# Tuning a minibinder against a GyrI-like protein

The target was a GyrI-like domain-containing protein from Actinomycetes.

Target sequence: MSEIEITEKPLPAVRLAALTETVATQPEVAGVVGPLFDRVADALAPAGASLATPIAEYDMDENGVRITAGFVYDGPALDGIDIVELPAAASAVTGLHLGEMATIDRSWQALYDAITVRGAHAEGPCREVYVRAESEDQLDWITELQQPVVS

Starting binder: SRELYDALVAEFNGLEREFNANVAGLRRAEAEDKTKDSKRKVFYYKEQMMLVWIKAARVWGQIEDAWAAMQ

Co-folded model of the target and the binder:
Amino acid sequence: MSEIEITEKPLPAVRLAALTETVATQPEVAGVVGPLFDRVADALAPAGASLATPIAEYDMDENGVRITAGFVYDGPALDGIDIVELPAAASAVTGLHLGEMATIDRSWQALYDAITVRGAHAEGPCREVYVRAESEDQLDWITELQQPVVS
Amino acid sequence: SRELYDALVAEFNGLEREFNANVAGLRRAEAEDKTKDSKRKVFYYKEQMMLVWIKAARVWGQIEDAWAAMQ
Repeated sequence: MSEIEITEKPLPAVRLAALTETVATQPEVAGVVGPLFDRVADALAPAGASLATPIAEYDMDENGVRITAGFVYDGPALDGIDIVELPAAASAVTGLHLGEMATIDRSWQALYDAITVRGAHAEGPCREVYVRAESEDQLDWITELQQPVVS
Repeated sequence: SRELYDALVAEFNGLEREFNANVAGLRRAEAEDKTKDSKRKVFYYKEQMMLVWIKAARVWGQIEDAWAAMQ
């Protein structure tokens, strides 16, 4: 049985070319993120040679889940997409999810259990960094889960 | 099977209710005066929202698979 390896580390600030949508209680929640990334990629294609690291940010608030999906980006502003600054975090609990996204909820549960065991609290939006996301069957995918914390 | 599909839909509906209950809890906690206790409630409800939401996404995917298998 593979266990997720949990690490605590700071996070750097990150600049994204991204789009944001809020998903209240709609049943198709998983289907929103892919199309957001696709729209951003389409907007970036004329401007760049390749896409940098994809990142999704999930911000829970009274309106539901605010999802920001984008790519690390250091170029100029572009029509149809936003430039989003993800703030640095002094401390975050992180873990690597290996393989299919269909099981990622188990890795998030393990990560939040680890936050509880450490006596910390999740503060601010969490992030999924898609370190490797090349195959359609997702068996070679590597996703870093990141949750900023306070003690 | 139809039994699996129906069970998954029931599970999803439960998760949706749980998500909405945590949204309501968050709204109440955010309406309180800002104290150490009200901040802990805000942390709690946001954590629960994330966990419930990601489980609901998984169950939704299973519903889609079960539906496709019956076609």

All structures and binding effects described here were computed, not measured.

## 1. Met49Lys

When Met49Lys was applied to the starting binder, predicted binding fell sharply. Met49, on the binder's second helix, had rested against the target's Met60, Asp61 and Gly64, and the mutant could not be placed on the target with confidence. Lysine is about as long as methionine, but its charged tip is costly to bury, which may explain the loss.

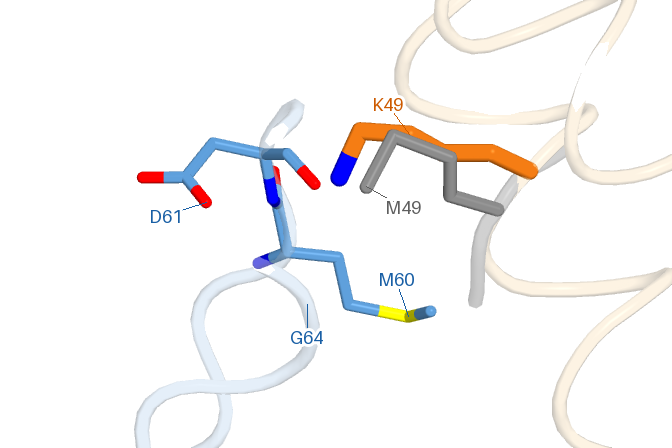
Met49Lys beside target Met60, Asp61 and Gly64, with the old side chain in gray, the new one in orange and target residues in blue. In every panel, a dashed line is a polar contact in that particular model; the text goes by what most predictions agree on, which may be fewer bonds.

## 2. Leu26Arg

Next came Leu26Arg, on the first helix, and modelled binding was greatly diminished. Like the leucine, the arginine lay against target Asp61, but it formed no salt bridge. Meanwhile, binder Val23 and Arg27 stopped packing against target Glu62. A nearby acid was evidently not enough to make a positive charge useful.

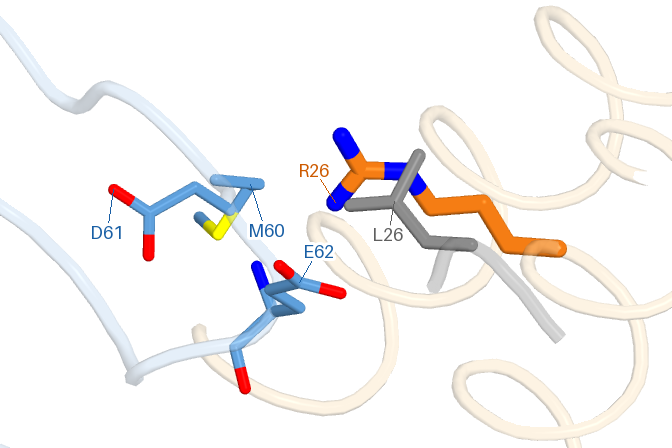
Leu26Arg with target Met60, Asp61 and Glu62.

## 3. Phe19Met + Arg27Asn + Lys46Asn

With Phe19Met + Arg27Asn + Lys46Asn in place, the binder was predicted to fall far short of the incumbent, still the starting design. Phe19 had covered target Thr25, Gly64 and Val65, Arg27 had hydrogen-bonded to the backbone of target Glu62, and Lys46 had leaned on target Met60. No reliable pose emerged. Losing an aromatic ring and shortening two long side chains could each have hurt, but their effects could not be separated.

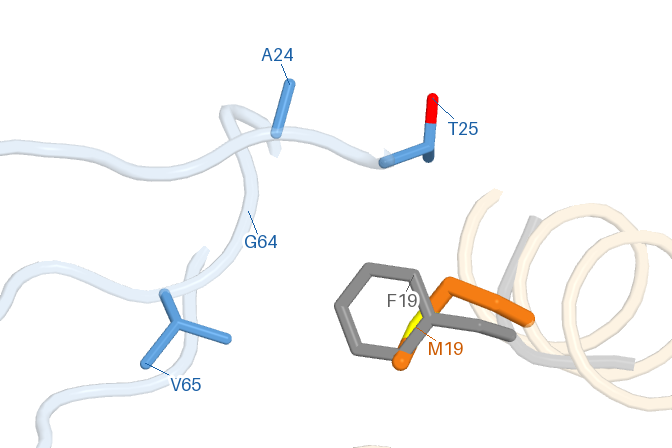
Phe19Met, with the mutant laid onto the earlier design's pose, near target Ala24, Thr25, Gly64 and Val65.

## 4. Lys46Leu

Applying Lys46Leu to the second helix sent computed binding steeply down. Leucine kept the contact with target Met60, while farther along, binder Arg58 shifted its packing from target Asp105 to Ala102. Met60 sits between two aspartates, so lysine may have suited the spot by offering both a greasy stem and a positive tip. Leucine supplies only the grease.

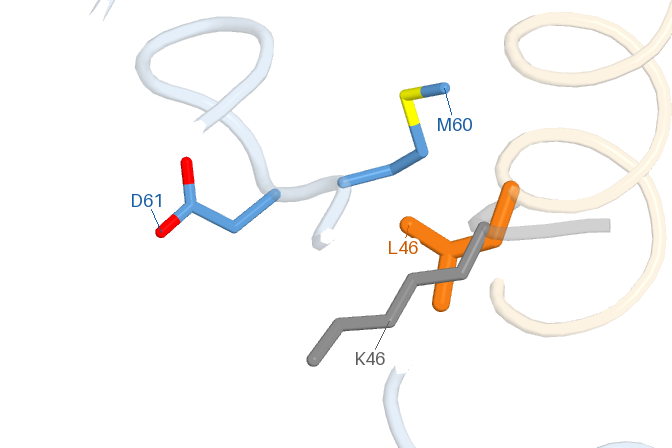
Lys46Leu next to target Met60 and Asp61.

## 5. Arg27Lys + Arg58His + Trp60Tyr

This mutant combined Arg27Lys + Arg58His + Trp60Tyr, and predicted binding was essentially unaffected. Lys27 still touched target Glu62 but lacked arginine's backbone hydrogen bond. On the second helix, His58 gave up a salt bridge with target Asp105 for a hydrogen bond to the backbone of Ala102. Tyr60 let go of target Pro27 and bonded to the backbone of Glu28. Gains may have offset losses, or these contacts may have mattered little. The starting design remained the incumbent.

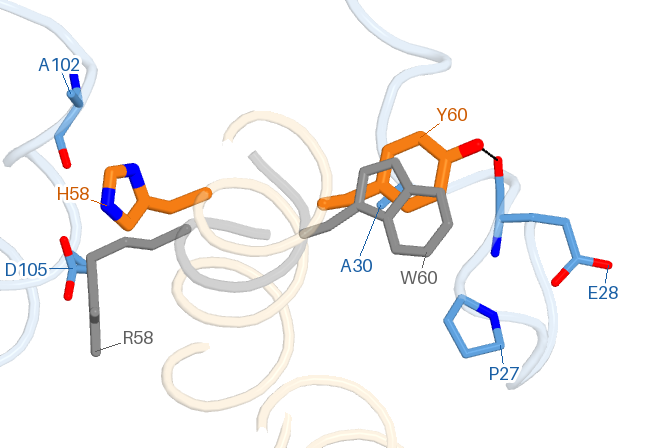
Trp60Tyr and Arg58His with target Pro27, Glu28, Ala30, Ala102 and Asp105.

## 6. Leu26Ile + Glu47Lys + Met49Ile

Carrying Leu26Ile + Glu47Lys + Met49Ile, the binder badly underperformed the incumbent in the prediction. Its position on the target became uncertain. The replacements put isoleucines, which favor helices less, at two positions beside target Asp61, and reversed the charge of Glu47, which had hydrogen-bonded to the backbone of target Ala122. No single cause was isolated, though both mutants lacking Met49 had now lost a dependable pose.

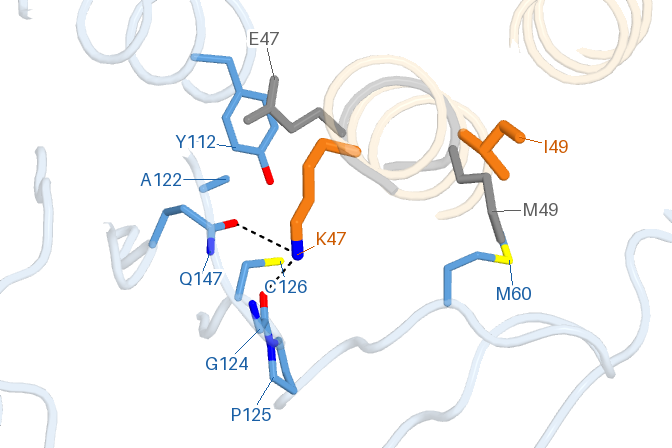
Glu47Lys and Met49Ile among target Met60, Tyr112, Ala122, Gly124, Pro125, Cys126 and Gln147.

## 7. Glu16Leu

When Glu16Leu was introduced on the first helix, predicted binding went up. The glutamate had only grazed target Thr25, and leucine merely brushed Ala24 and Thr25, so direct contact explained little. Elsewhere, binder Lys46 gained a salt bridge with target Asp59, Trp53 reached target Val23, and Phe19 moved from target Thr25 to Met60, while Phe43 lost some packing. Removing a negative charge may have helped the binder settle against this acidic target. The mutant became the incumbent.

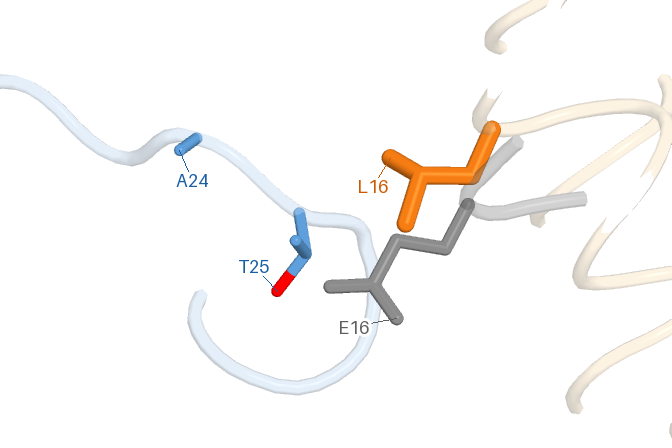
Glu16Leu near target Ala24 and Thr25.

## 8. Phe12Val + Arg27Tyr + Phe43Lys

Phe12Val + Arg27Tyr + Phe43Lys was examined next, and modelled binding was much weaker. The small Val12 lost phenylalanine's contact with target Pro27, and Tyr27 touched target Glu62 without the backbone hydrogen bond. Lys43, on the second helix, did gain a salt bridge with target Glu123. However, binder Glu47 came away from target Ala122, and binder Met50 from target Trp108. The new ion pair apparently could not make up for the wider loosening.

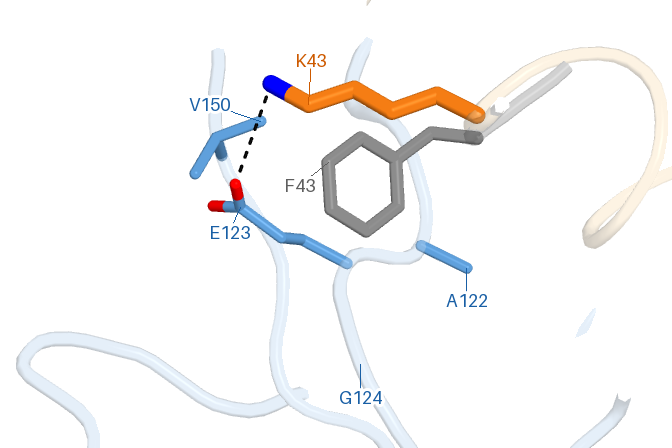
Phe43Lys with target Ala122, Glu123, Gly124 and Val150.

## 9. Ala56Glu

With Ala56Glu on its second helix, the binder was predicted to outperform the incumbent. Alanine had hardly reached target Gln26, whereas the longer glutamate packed against it. Binder Leu16 also settled onto target Thr25 and Glu47 onto target His121, though Trp53 lost touch with target Ala24. Extra reach toward a polar neighbor plausibly helped, even with an added negative charge. The replacement was carried forward alongside Leu16.

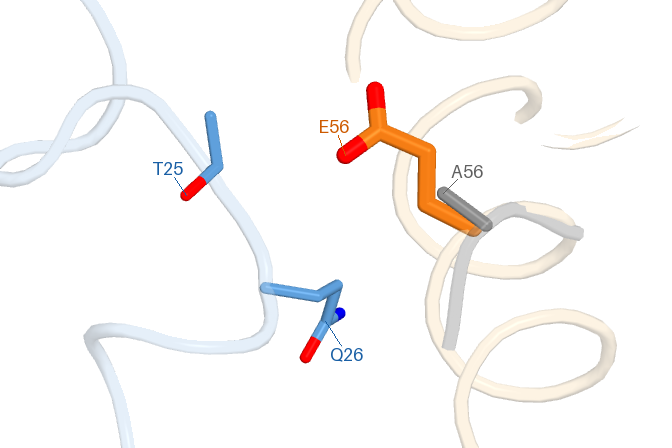
Ala56Glu beside target Thr25 and Gln26.

## 10. Phe43Arg

When Phe43Arg was applied, computed binding stayed flat. Phenylalanine had packed against target Glu123; arginine added a salt bridge to it and reached Ala122 and Val150. At the same time, hydrogen bonds from binder Lys46 to the target's Met60 backbone and from binder Glu47 to target His121 disappeared. The trade seemed even, and Phe43 stayed.

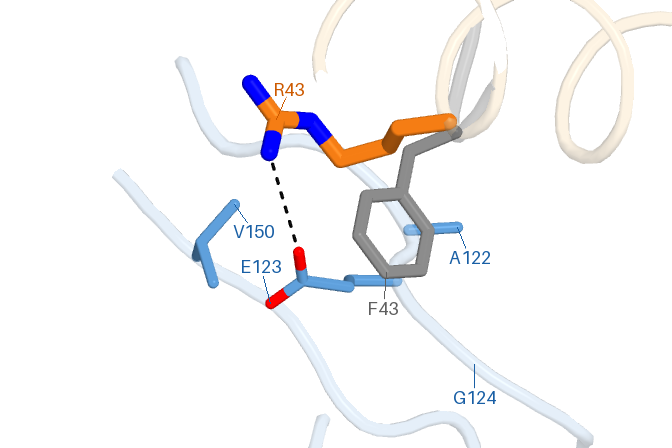
Phe43Arg with target Ala122, Glu123, Gly124 and Val150.

## 11. Trp53Leu

Here the replacement was Trp53Leu, which cut predicted binding severely. From the second helix, Trp53 had spanned target Val23, Thr25, Gln26, Val29, Met60 and Val65, with a backbone hydrogen bond to Gln26. Leucine kept most of those neighbors but lost Val23 and the hydrogen bond, and binder Phe19 slipped off target Met60. Being hydrophobic was not sufficient: this site probably needed the broad indole ring to fill it.

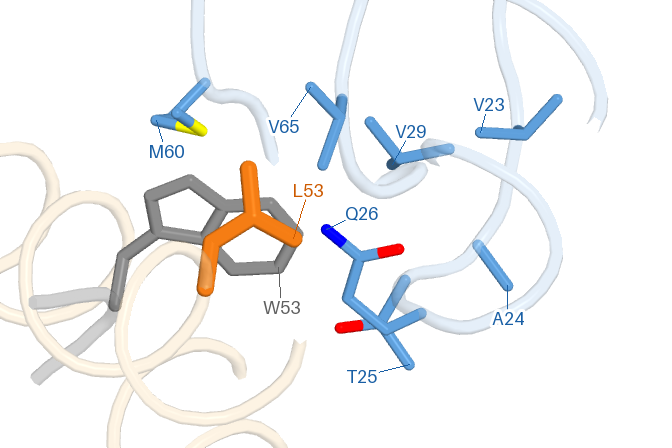
Trp53Leu among target Val23, Ala24, Thr25, Gln26, Val29, Met60 and Val65.

## 12. Leu16Asn + Arg27Lys + Glu30Asn

With Leu16Asn + Arg27Lys + Glu30Asn on the first helix, the binder roughly matched the incumbent in the model. Asn16 only skimmed target Thr25, where leucine had packed, and Lys27 again lacked the backbone hydrogen bond to target Glu62. Asn30 replaced a like-charge encounter with Glu62 by a hydrogen bond. The result hinted that leucine itself was not essential at position 16, although compensation was possible. None of these replacements was kept.

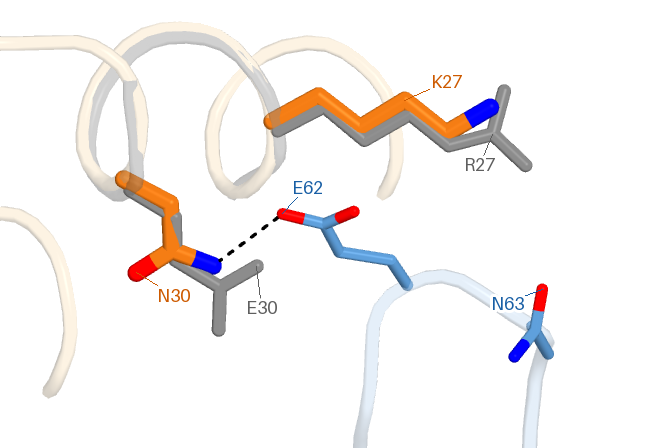
Arg27Lys and Glu30Asn near target Glu62 and Asn63.

## 13. Leu16Arg + Val23Lys + Leu51Lys

Once Leu16Arg + Val23Lys + Leu51Lys was applied, predicted binding rose. Arg16 kept the packing on target Thr25 and added a hydrogen bond to the backbone of Ala24. Lys23, also on the first helix, lay against target Glu62 as valine had, and Lys51, on the second, preserved leucine's contact with target Tyr112. Binder Phe12 and Glu56 lost their packing on target Pro27 and Gln26, respectively.

Long, basic side chains can pack with their stems while bringing positive charge toward an acidic target. That may account for the gain, but no replacement could be credited alone. All three entered the new incumbent.

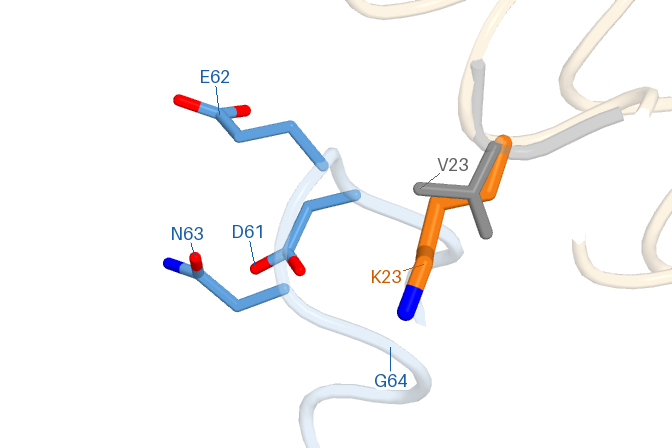
Val23Lys with target Asp61, Glu62, Asn63 and Gly64.

## 14. Trp53Gln

Trp53Gln was then examined, and expected binding dropped drastically. The binder adopted a different pose, with Gln53 against target Leu98 and Ile142 and hydrogen-bonded to the backbone of Leu139 and Trp141. All of the tryptophan's contacts were gone. Together with the leucine mutant, this suggested that the large aromatic side chain anchored the binder at its original site.

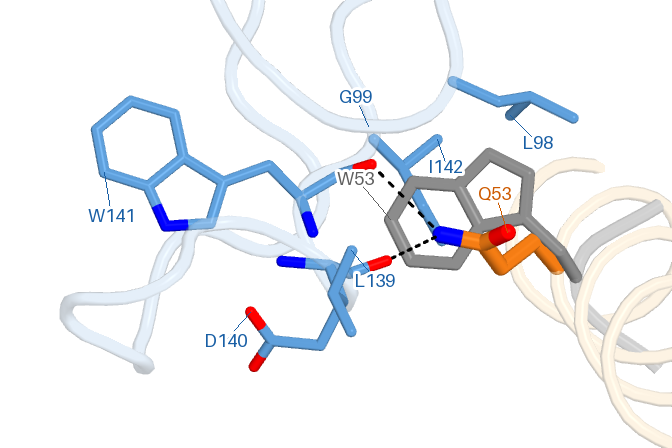
Trp53Gln, with the old binder laid onto the new pose, near target Leu98, Gly99, Leu139, Asp140, Trp141 and Ile142.

## 15. Asn22His + Glu30Lys + Phe43Ala

With Asn22His + Glu30Lys + Phe43Ala in place, the binder was predicted to be about level with the incumbent. Position 22, on the first helix, made no lasting target contact before or after. Lys30 turned repulsion from target Glu62 into a salt bridge, while Ala43 was too short to do more than graze target Glu123. Binder Glu47 also lost its hydrogen bond to target His121. These effects may have cancelled, and the incumbent stood.

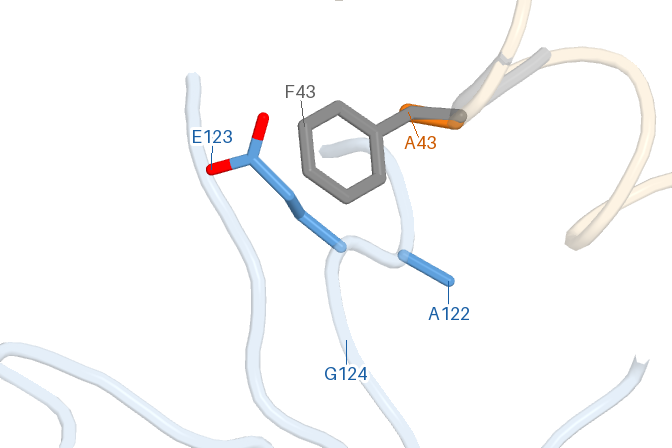
Phe43Ala beside target Ala122, Glu123 and Gly124.

## 16. Leu26Phe

When Leu26Phe was applied, modelled binding held steady. The ring kept leucine's contact with target Asp61 and extended to Glu62, while the hydrogen bond between binder Glu47 and target His121 was lost. This position accepted a larger nonpolar side chain where arginine had fared poorly, but without clear benefit, so Leu26 was retained.

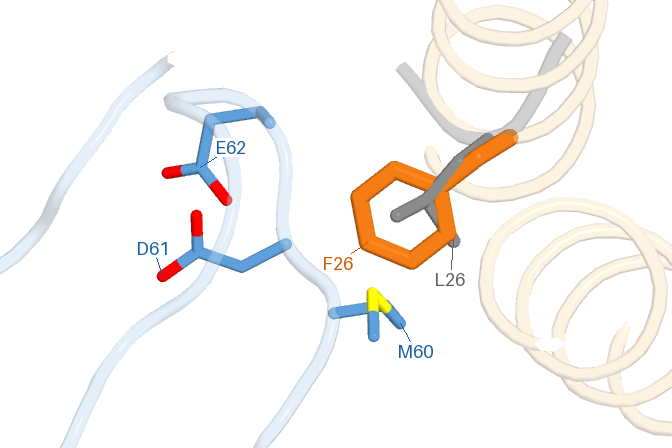
Leu26Phe with target Met60, Asp61 and Glu62.

## What the target wants

The best design was mutant 13, which differed from the start by Glu16Arg + Val23Lys + Leu51Lys + Ala56Glu. It had a confidently modelled interface and was predicted to bind far better than the starting design.

Final binder: SRELYDALVAEFNGLRREFNANKAGLRRAEAEDKTKDSKRKVFYYKEQMMKVWIKEARVWGQIEDAWAAMQ

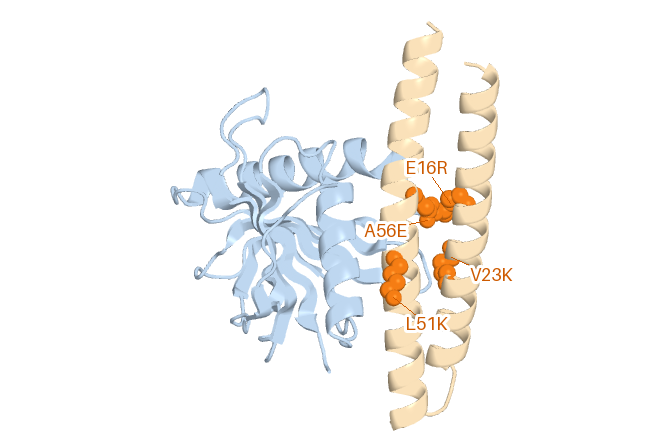
The final complex, with the target in pale blue, the binder in pale orange and side chains that differ from the start as orange spheres.

The predictions favored a hydrophobic core built on the binder's second helix. Trp53 lay among target Val23, Val29, Met60 and Val65, and neither leucine nor glutamine could stand in for it. Binder Met49 and Phe19 also met target Met60, while Met50 and Ile54, never varied, covered target Trp108 and Tyr112. Beside the target's strand from Asp59 to Asp61, the model preferred lysine at binder position 46 and leucine or phenylalanine at 26.

Around that core, the predictions favored long polar side chains: Arg16, Lys23 and Lys51 as a group, and glutamate over alanine at 56, although its contact with target Gln26 did not persist. Binder Glu47 hydrogen-bonded to target His121 and Ala122 and was best left in place on the available evidence. Positions 30 and 43 appeared more forgiving, and new salt bridges there came with no net predicted gain.

The choices to avoid, by these predictions, were a smaller residue at 53, lysine at 49, arginine at 26, leucine at 46 and glutamate at 16. Positive charge appeared to suit this acidic target only where the underlying packing survived.